Nanobody mutations at the interface with a bacterial DUF4258 protein

The starting design is a 124-residue nanobody that sits against its target, a bacterial DUF4258 domain-containing protein, mainly through CDR2 and CDR3.

Target: MIRYDPHAFFQINRREILTSLVEETIANPDKIETKGNKCSFLKCYPERRKMLRVVTREDDHEYVITAYFDRRKPCG

Starting design: QVQLVESGGGLVQAGGSLRLSCAASRRISDNFAVAWFRQAPGKEREFVAKIILITDSATYGDSVKGRFTISRDKGKNTVYLQMDSLKPEDTAVYYCAANNLTSEYRPGDEYDYWGQGTQVTVSS

Here is the predicted structure of the unmutated complex.
Amino acid sequence: MIRYDPHAFFQINRREILTSLVEETIANPDKIETKGNKCSFLKCYPERRKMLRVVTREDDHEYVITAYFDRRKPCG
Amino acid sequence: QVQLVESGGGLVQAGGSLRLSCAASRRISDNFAVAWFRQAPGKEREFVAKIILITDSATYGDSVKGRFTISRDKGKNTVYLQMDSLKPEDTAVYYCAANNLTSEYRPGDEYDYWGQGTQVTVSS
Repeated sequence: MIRYDPHAFFQINRREILTSLVEETIANPDKIETKGNKCSFLKCYPERRKMLRVVTREDDHEYVITAYFDRRKPCG
Repeated sequence: QVQLVESGGGLVQAGGSLRLSCAASRRISDNFAVAWFRQAPGKEREFVAKIILITDSATYGDSVKGRFTISRDKGKNTVYLQMDSLKPEDTAVYYCAANNLTSEYRPGDEYDYWGQGTQVTVSS
């Protein structure tokens, strides 16, 4: 069951990112990055022309730290 | 380099079951996705199923959802495709493929490693 850091939940709602997209990105990523105690799941959403980045704890991929469409990761 | 070898194909009657295996030449890290594709003569390659090893999350093509199950053997380097309720239209060569998710993203169904395929034939 995916859980959200309070900061993450606030930012996701403010950015109008559906939690269904966050869940989809963790479940079926196009790219992953692991650094230190964090893991990033990335998925391309062509309608946004960018990858959605979902950052989780490395030791708990169901705990979301933040999520956003990453301007540095265009896709099409 | 990872080499993939499919096995478990064969001839089966409609309504029957088969289990395909995809064995890797060395242990596949959890940073990989492993997928099954199939191709019938004269048709384009079709996505069948994918497993994301870091989460064990599975995704299926619409034509096989509810009938096929992808899984992996923890601690081993083998991925399985359980195929139930087989139909003649499932007849194809089935290919195992793997992609390293830490690599640079490329659109489409581009996978880095492919097996040579195993034939599945479903008779009516």

Numbering runs sequentially along each chain, not by an antibody scheme. In CDR2, K50 hydrogen-bonds to target N28 and S57 to the backbone of target A27. Binder I52 rests on target P29, I54 on target I32, F41 and H61, and T55 on target F41. In CDR3, L101 lies against target K31 and I32 and pairs its backbone with the latter. Binder T102 and S103 form backbone hydrogen bonds to target K31, while Y105 covers target D30, C44, M51 and C75. From CDR1, N31 touches target I32.

All structures and binding effects here are computed estimates that experiments would have to confirm. Each step mutates the parent sequence, meaning the best design so far.

Step 1. Benchmarked against the parent sequence, N31G/S103Q ranks higher for predicted binding. Glycine gives up the contact with target I32, Q103 keeps the backbone bond to target K31, and binder T55 gains contact with target H61. The loops may settle more favorably, though neither mutation can be credited alone. Both are carried forward.

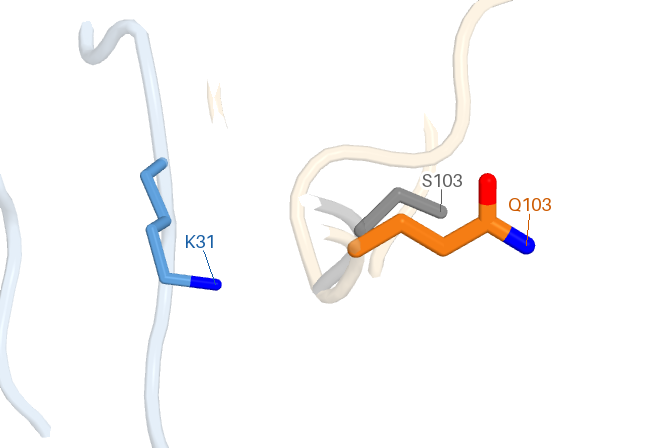
S103Q beside target K31, with the old side chain gray, the new one orange and the target blue. Throughout, dashed lines are the polar contacts of just the one model drawn; a bond that most other predictions lack is treated as absent in the text.

Step 2. Against the target, N99D/D109G is predicted to perform far worse than the parent sequence. Neither CDR3 position has a steady target contact before or after, and binder T55 loses target H61. These contacts hardly explain so large a drop; an effect on loop shape is possible.

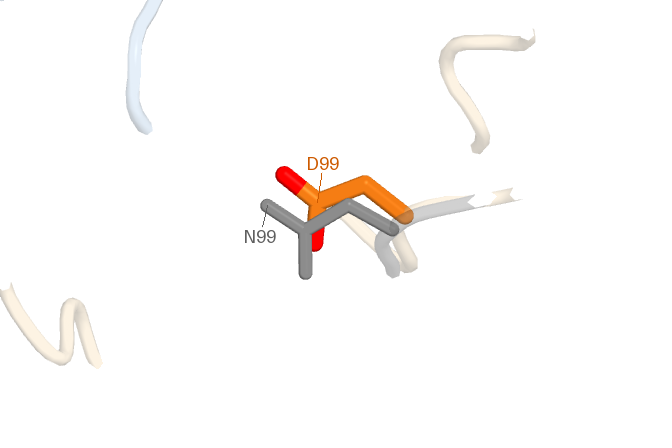
N99D, with no target residue near enough to draw.

Step 3. I54R/Y105R is expected to make the nanobody bind less well. R54 exchanges target F41 for a hydrogen bond to target T34 and a salt bridge with target E58, while R105 only grazes target D30. Binder E104 gains a salt bridge with target K31 as T102 loses its bond there. The new polar contacts apparently cannot repay the lost packing.

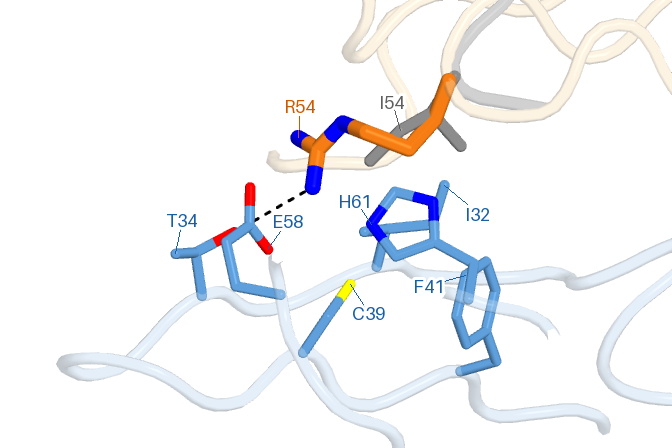
I54R among target I32, T34, C39, F41, E58 and H61.

Step 4. Predicted affinity after T55V/L101E is greatly reduced. The variant cannot be placed reliably, so its contacts are unknown. A plausible cost is putting a charge where leucine covered target K31 and the hydrophobic I32.

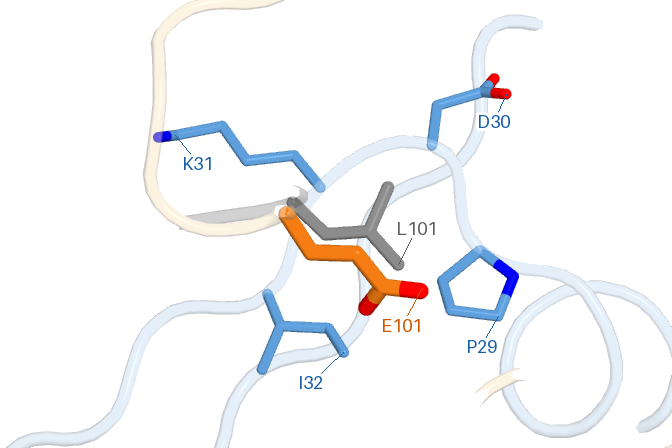
L101E overlaid on the parent pose, near target P29, D30, K31 and I32.

Step 5. Compared with the parent sequence, L101Y/T102W ranks far lower for predicted binding. No dependable pose emerges. Two large rings may crowd the CDR3 stretch that hydrogen-bonded to target K31 and I32.

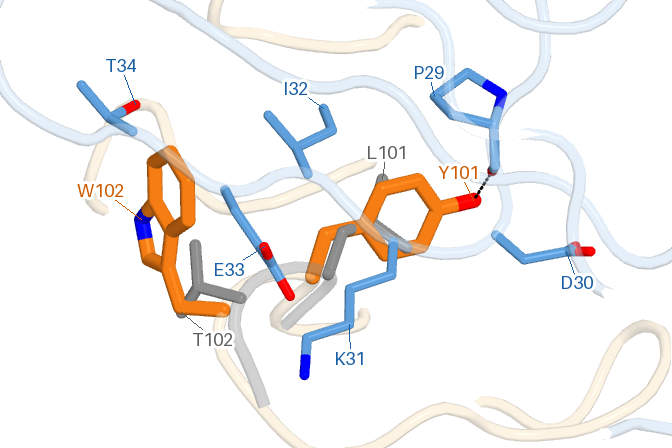
L101Y/T102W alongside target residues P29 through T34.

Step 6. L101R/Y105F performs far worse than the parent sequence in modelled binding. R101 keeps the backbone pairing with target I32 and bonds to the backbone of target P29, but leaves target K31. F105 retains tyrosine's contacts except target C75. Binder T55 also loses target H61, and T102 its bond to target K31, suggesting a loosening across both loops.

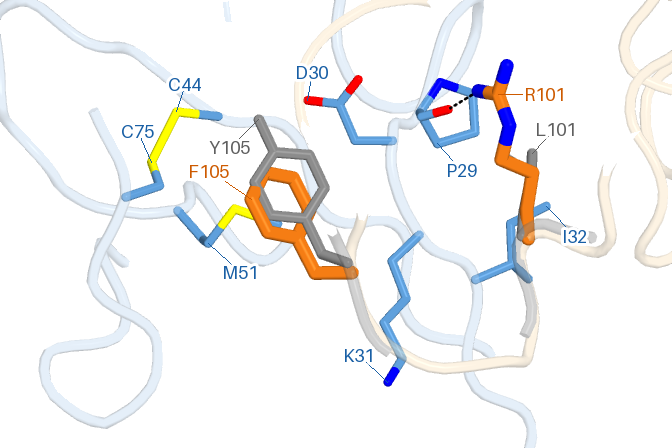
L101R/Y105F with target P29 through I32, C44, M51 and C75.

Step 7. K50R/T102N is predicted to weaken binding. R50 still hydrogen-bonds to target N28, and N102 keeps the backbone bond to target K31, so the contacts leave the decline unexplained.

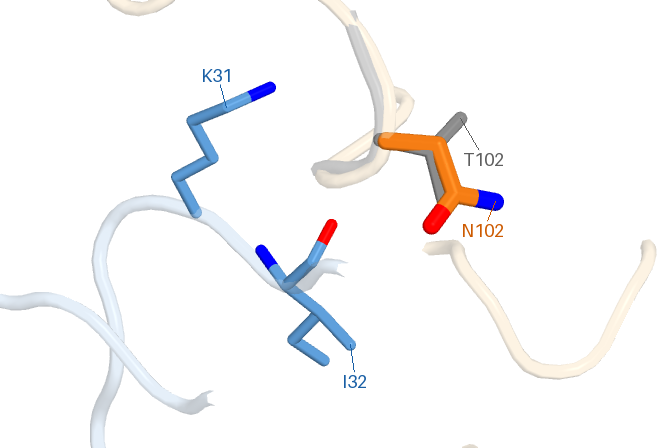
T102N beside target K31 and I32.

Step 8. Computed affinity after S57G/L101R falls sharply. Lacking serine's hydroxyl, G57 loses the bond to target A27 and nearly all contact with it. R101 shifts its packing from target K31 to D30, and binder T55 trades target H61 for packing and a hydrogen bond at target I26. Either mutation could account for the loss.

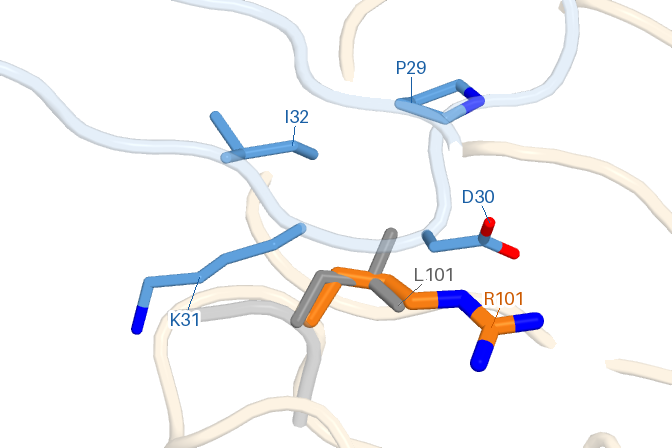
L101R beside target P29, D30, K31 and I32.

Step 9. Benchmarked against the parent sequence, K50S/T102W ranks far lower for predicted binding. Its placement is uncertain. Serine is probably too short to reach target N28 as lysine did, and tryptophan may fit poorly beside target K31.

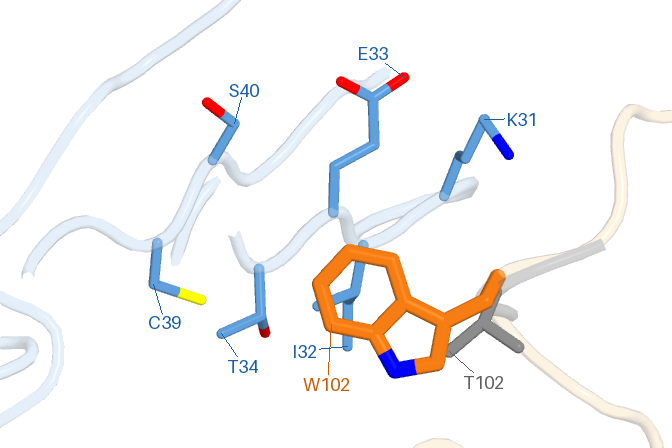
T102W overlaid on the parent pose, near target K31 through T34, C39 and S40.

Step 10. Against the target, S57V/L101Y is expected to perform far worse than the parent sequence. No reliable binding arrangement is found. Valine cannot supply serine's side-chain bond to target A27, and tyrosine may be too bulky for leucine's place on target K31 and I32.

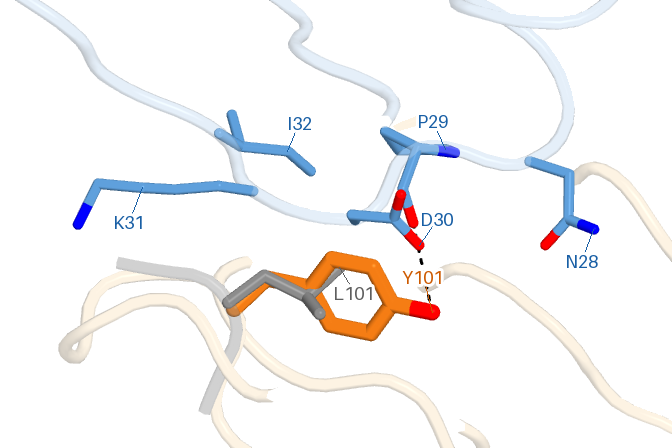
L101Y beside target P29, D30, K31 and I32.

Step 11. I52E/L101F makes the nanobody bind far worse in the prediction. With no trustworthy pose, the causes can only be inferred: glutamate brings charge to the nonpolar contact with target P29, while phenylalanine keeps leucine's hydrophobicity but not its shape.

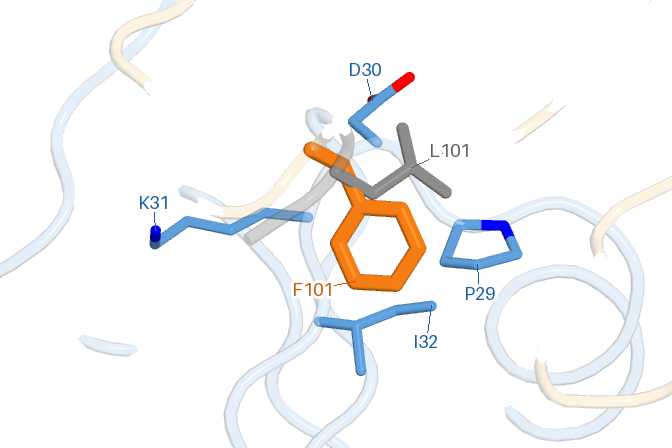
L101F overlaid on the parent pose, near target P29 through I32.

Step 12. Predicted affinity after T55V/T102K improves. V55 stays on target F41 but leaves H61, and K102 keeps the backbone bond to target K31 while adding contact with I32. Replacing threonine's hydroxyl with a methyl may suit the phenyl ring, as lysine's long aliphatic stem may suit the isoleucine. Both mutations are carried forward, and valine's acceptance here points to L101E as the likelier problem in step 4.

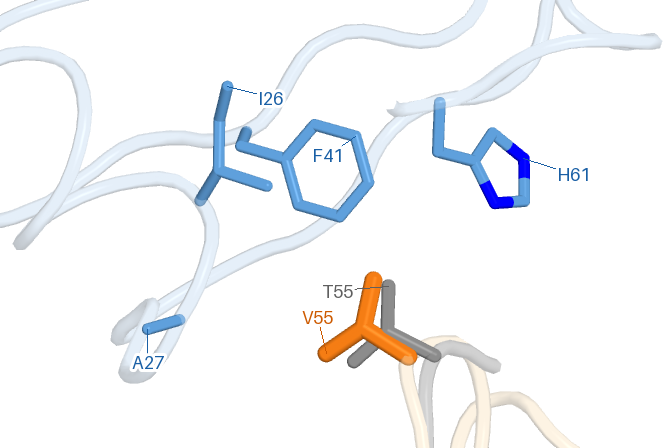
T55V among target I26, A27, F41 and H61.

Step 13. Relative to the parent sequence, L101Q/Y105R ranks far lower for computed binding. Q101 holds on to target I32 but trades packing against target K31 for a bond to the P29 backbone. R105 abandons target D30, C44 and M51. Binder K102 and Q103 lose their bonds to target K31, and a new salt bridge to it from binder E104 seems insufficient compensation.

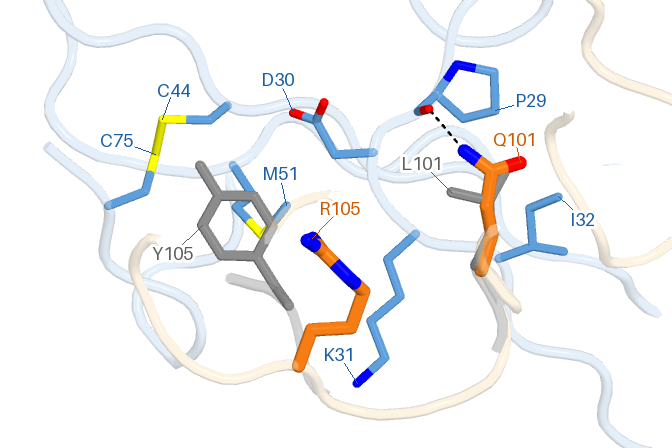
L101Q/Y105R with target P29 through I32, C44, M51 and C75.

Step 14. Against the target, K50N/I52W is predicted to perform far worse than the parent sequence. The complex is too uncertain for contacts to be assigned. Asparagine may fall short of target N28, and tryptophan may overfill isoleucine's space against target P29.

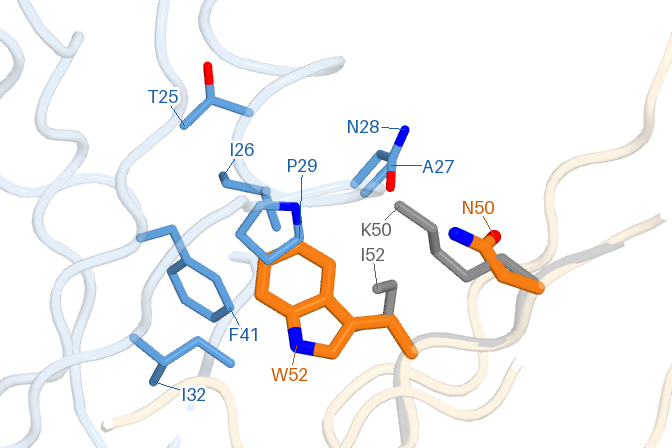
K50N/I52W overlaid on the parent pose, near target T25 through P29, I32 and F41.

Step 15. I54W/S57R is expected to make binding much weaker. W54 keeps isoleucine's partners, adds target T34 and C39, and hydrogen-bonds to target H61. R57 still touches target A27 but loses the bond to its backbone. That loss, or the strain of fitting two large residues, may outweigh the wider contact.

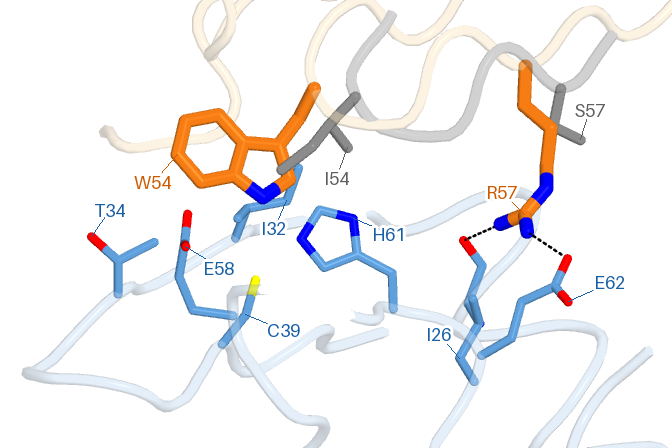
I54W/S57R among target I26, I32, T34, C39, E58, H61 and E62.

Step 16. Modelled affinity after V55W/K102I is greatly reduced. No convincing pose results. Tryptophan may be too large for valine's place on target F41, and branched isoleucine could disturb the loop beside target K31 and I32.

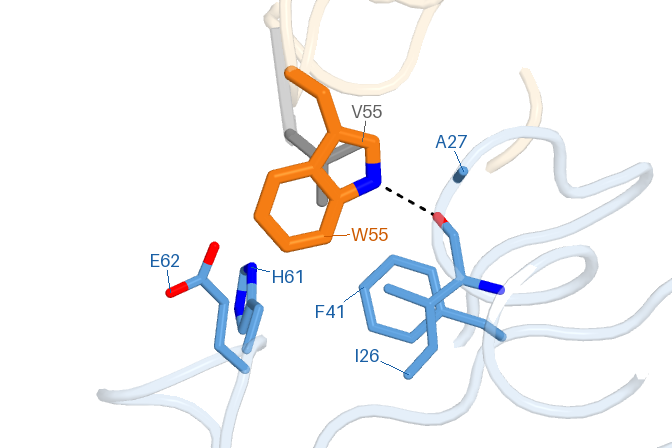
V55W among target I26, A27, F41, H61 and E62.

Step 17. Benchmarked against the parent sequence, I28L/T59I ranks higher for predicted binding. In CDR2, I59 rests against target N28, which threonine only brushed. Binder position 28, in CDR1, has no steady target contact in either form. The added packing is a plausible but unisolated source of the gain, which comes although binder K102 loses its bond to target K31. Both mutations are kept.

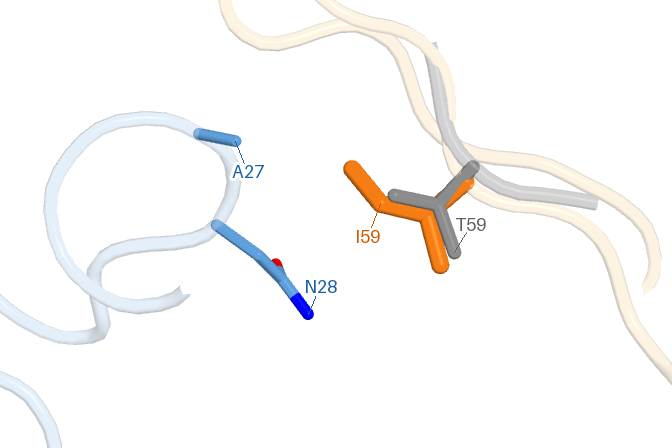
T59I beside target A27 and N28.

The best design overall is I28L/N31G/T55V/T59I/T102K/S103Q, accumulated in steps 1, 12 and 17. It ranks far above the start for predicted binding, and its interface is modelled with confidence.

Final design: QVQLVESGGGLVQAGGSLRLSCAASRRLSDGFAVAWFRQAPGKEREFVAKIILIVDSAIYGDSVKGRFTISRDKGKNTVYLQMDSLKPEDTAVYYCAANNLKQEYRPGDEYDYWGQGTQVTVSS

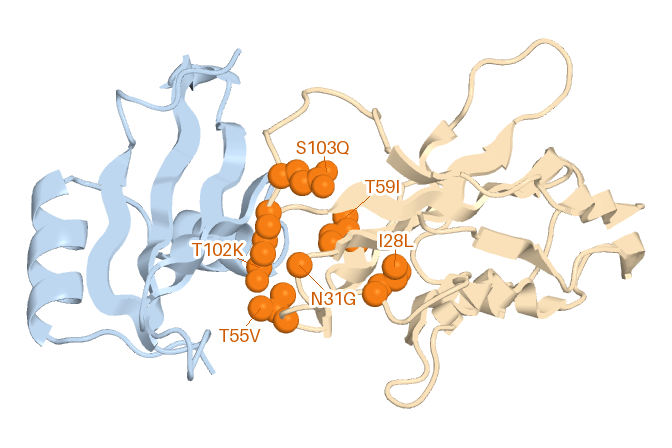
The final complex, with the target pale blue, the binder pale orange and side chains that differ from the start as orange spheres.

The predictions favor a binder that follows target A27 through I32 closely and covers target F41 and H61, though the paired mutations make each positional preference an inference. In CDR2, they favor moderately sized aliphatic residues: I52 on target P29, I54 on target I32, F41 and H61, V55 on target F41, and I59 on target N28. Alongside these, binder K50 and the small S57 supply hydrogen bonds to target N28 and A27. In CDR3, they favor leucine at 101 with its backbone paired to target I32, a flexible chain such as lysine at 102, a backbone bond from 103 to target K31, and tyrosine at 105 over target D30 and M51.

They argue against replacing binder L101, since every variant that does so fares far worse, and against tryptophan at binder positions 52, 54, 55 or 102. Also best avoided are removing the hydroxyl of binder S57, altering binder K50, changing binder N99 and D109 together, and giving up close packing in exchange for salt bridges.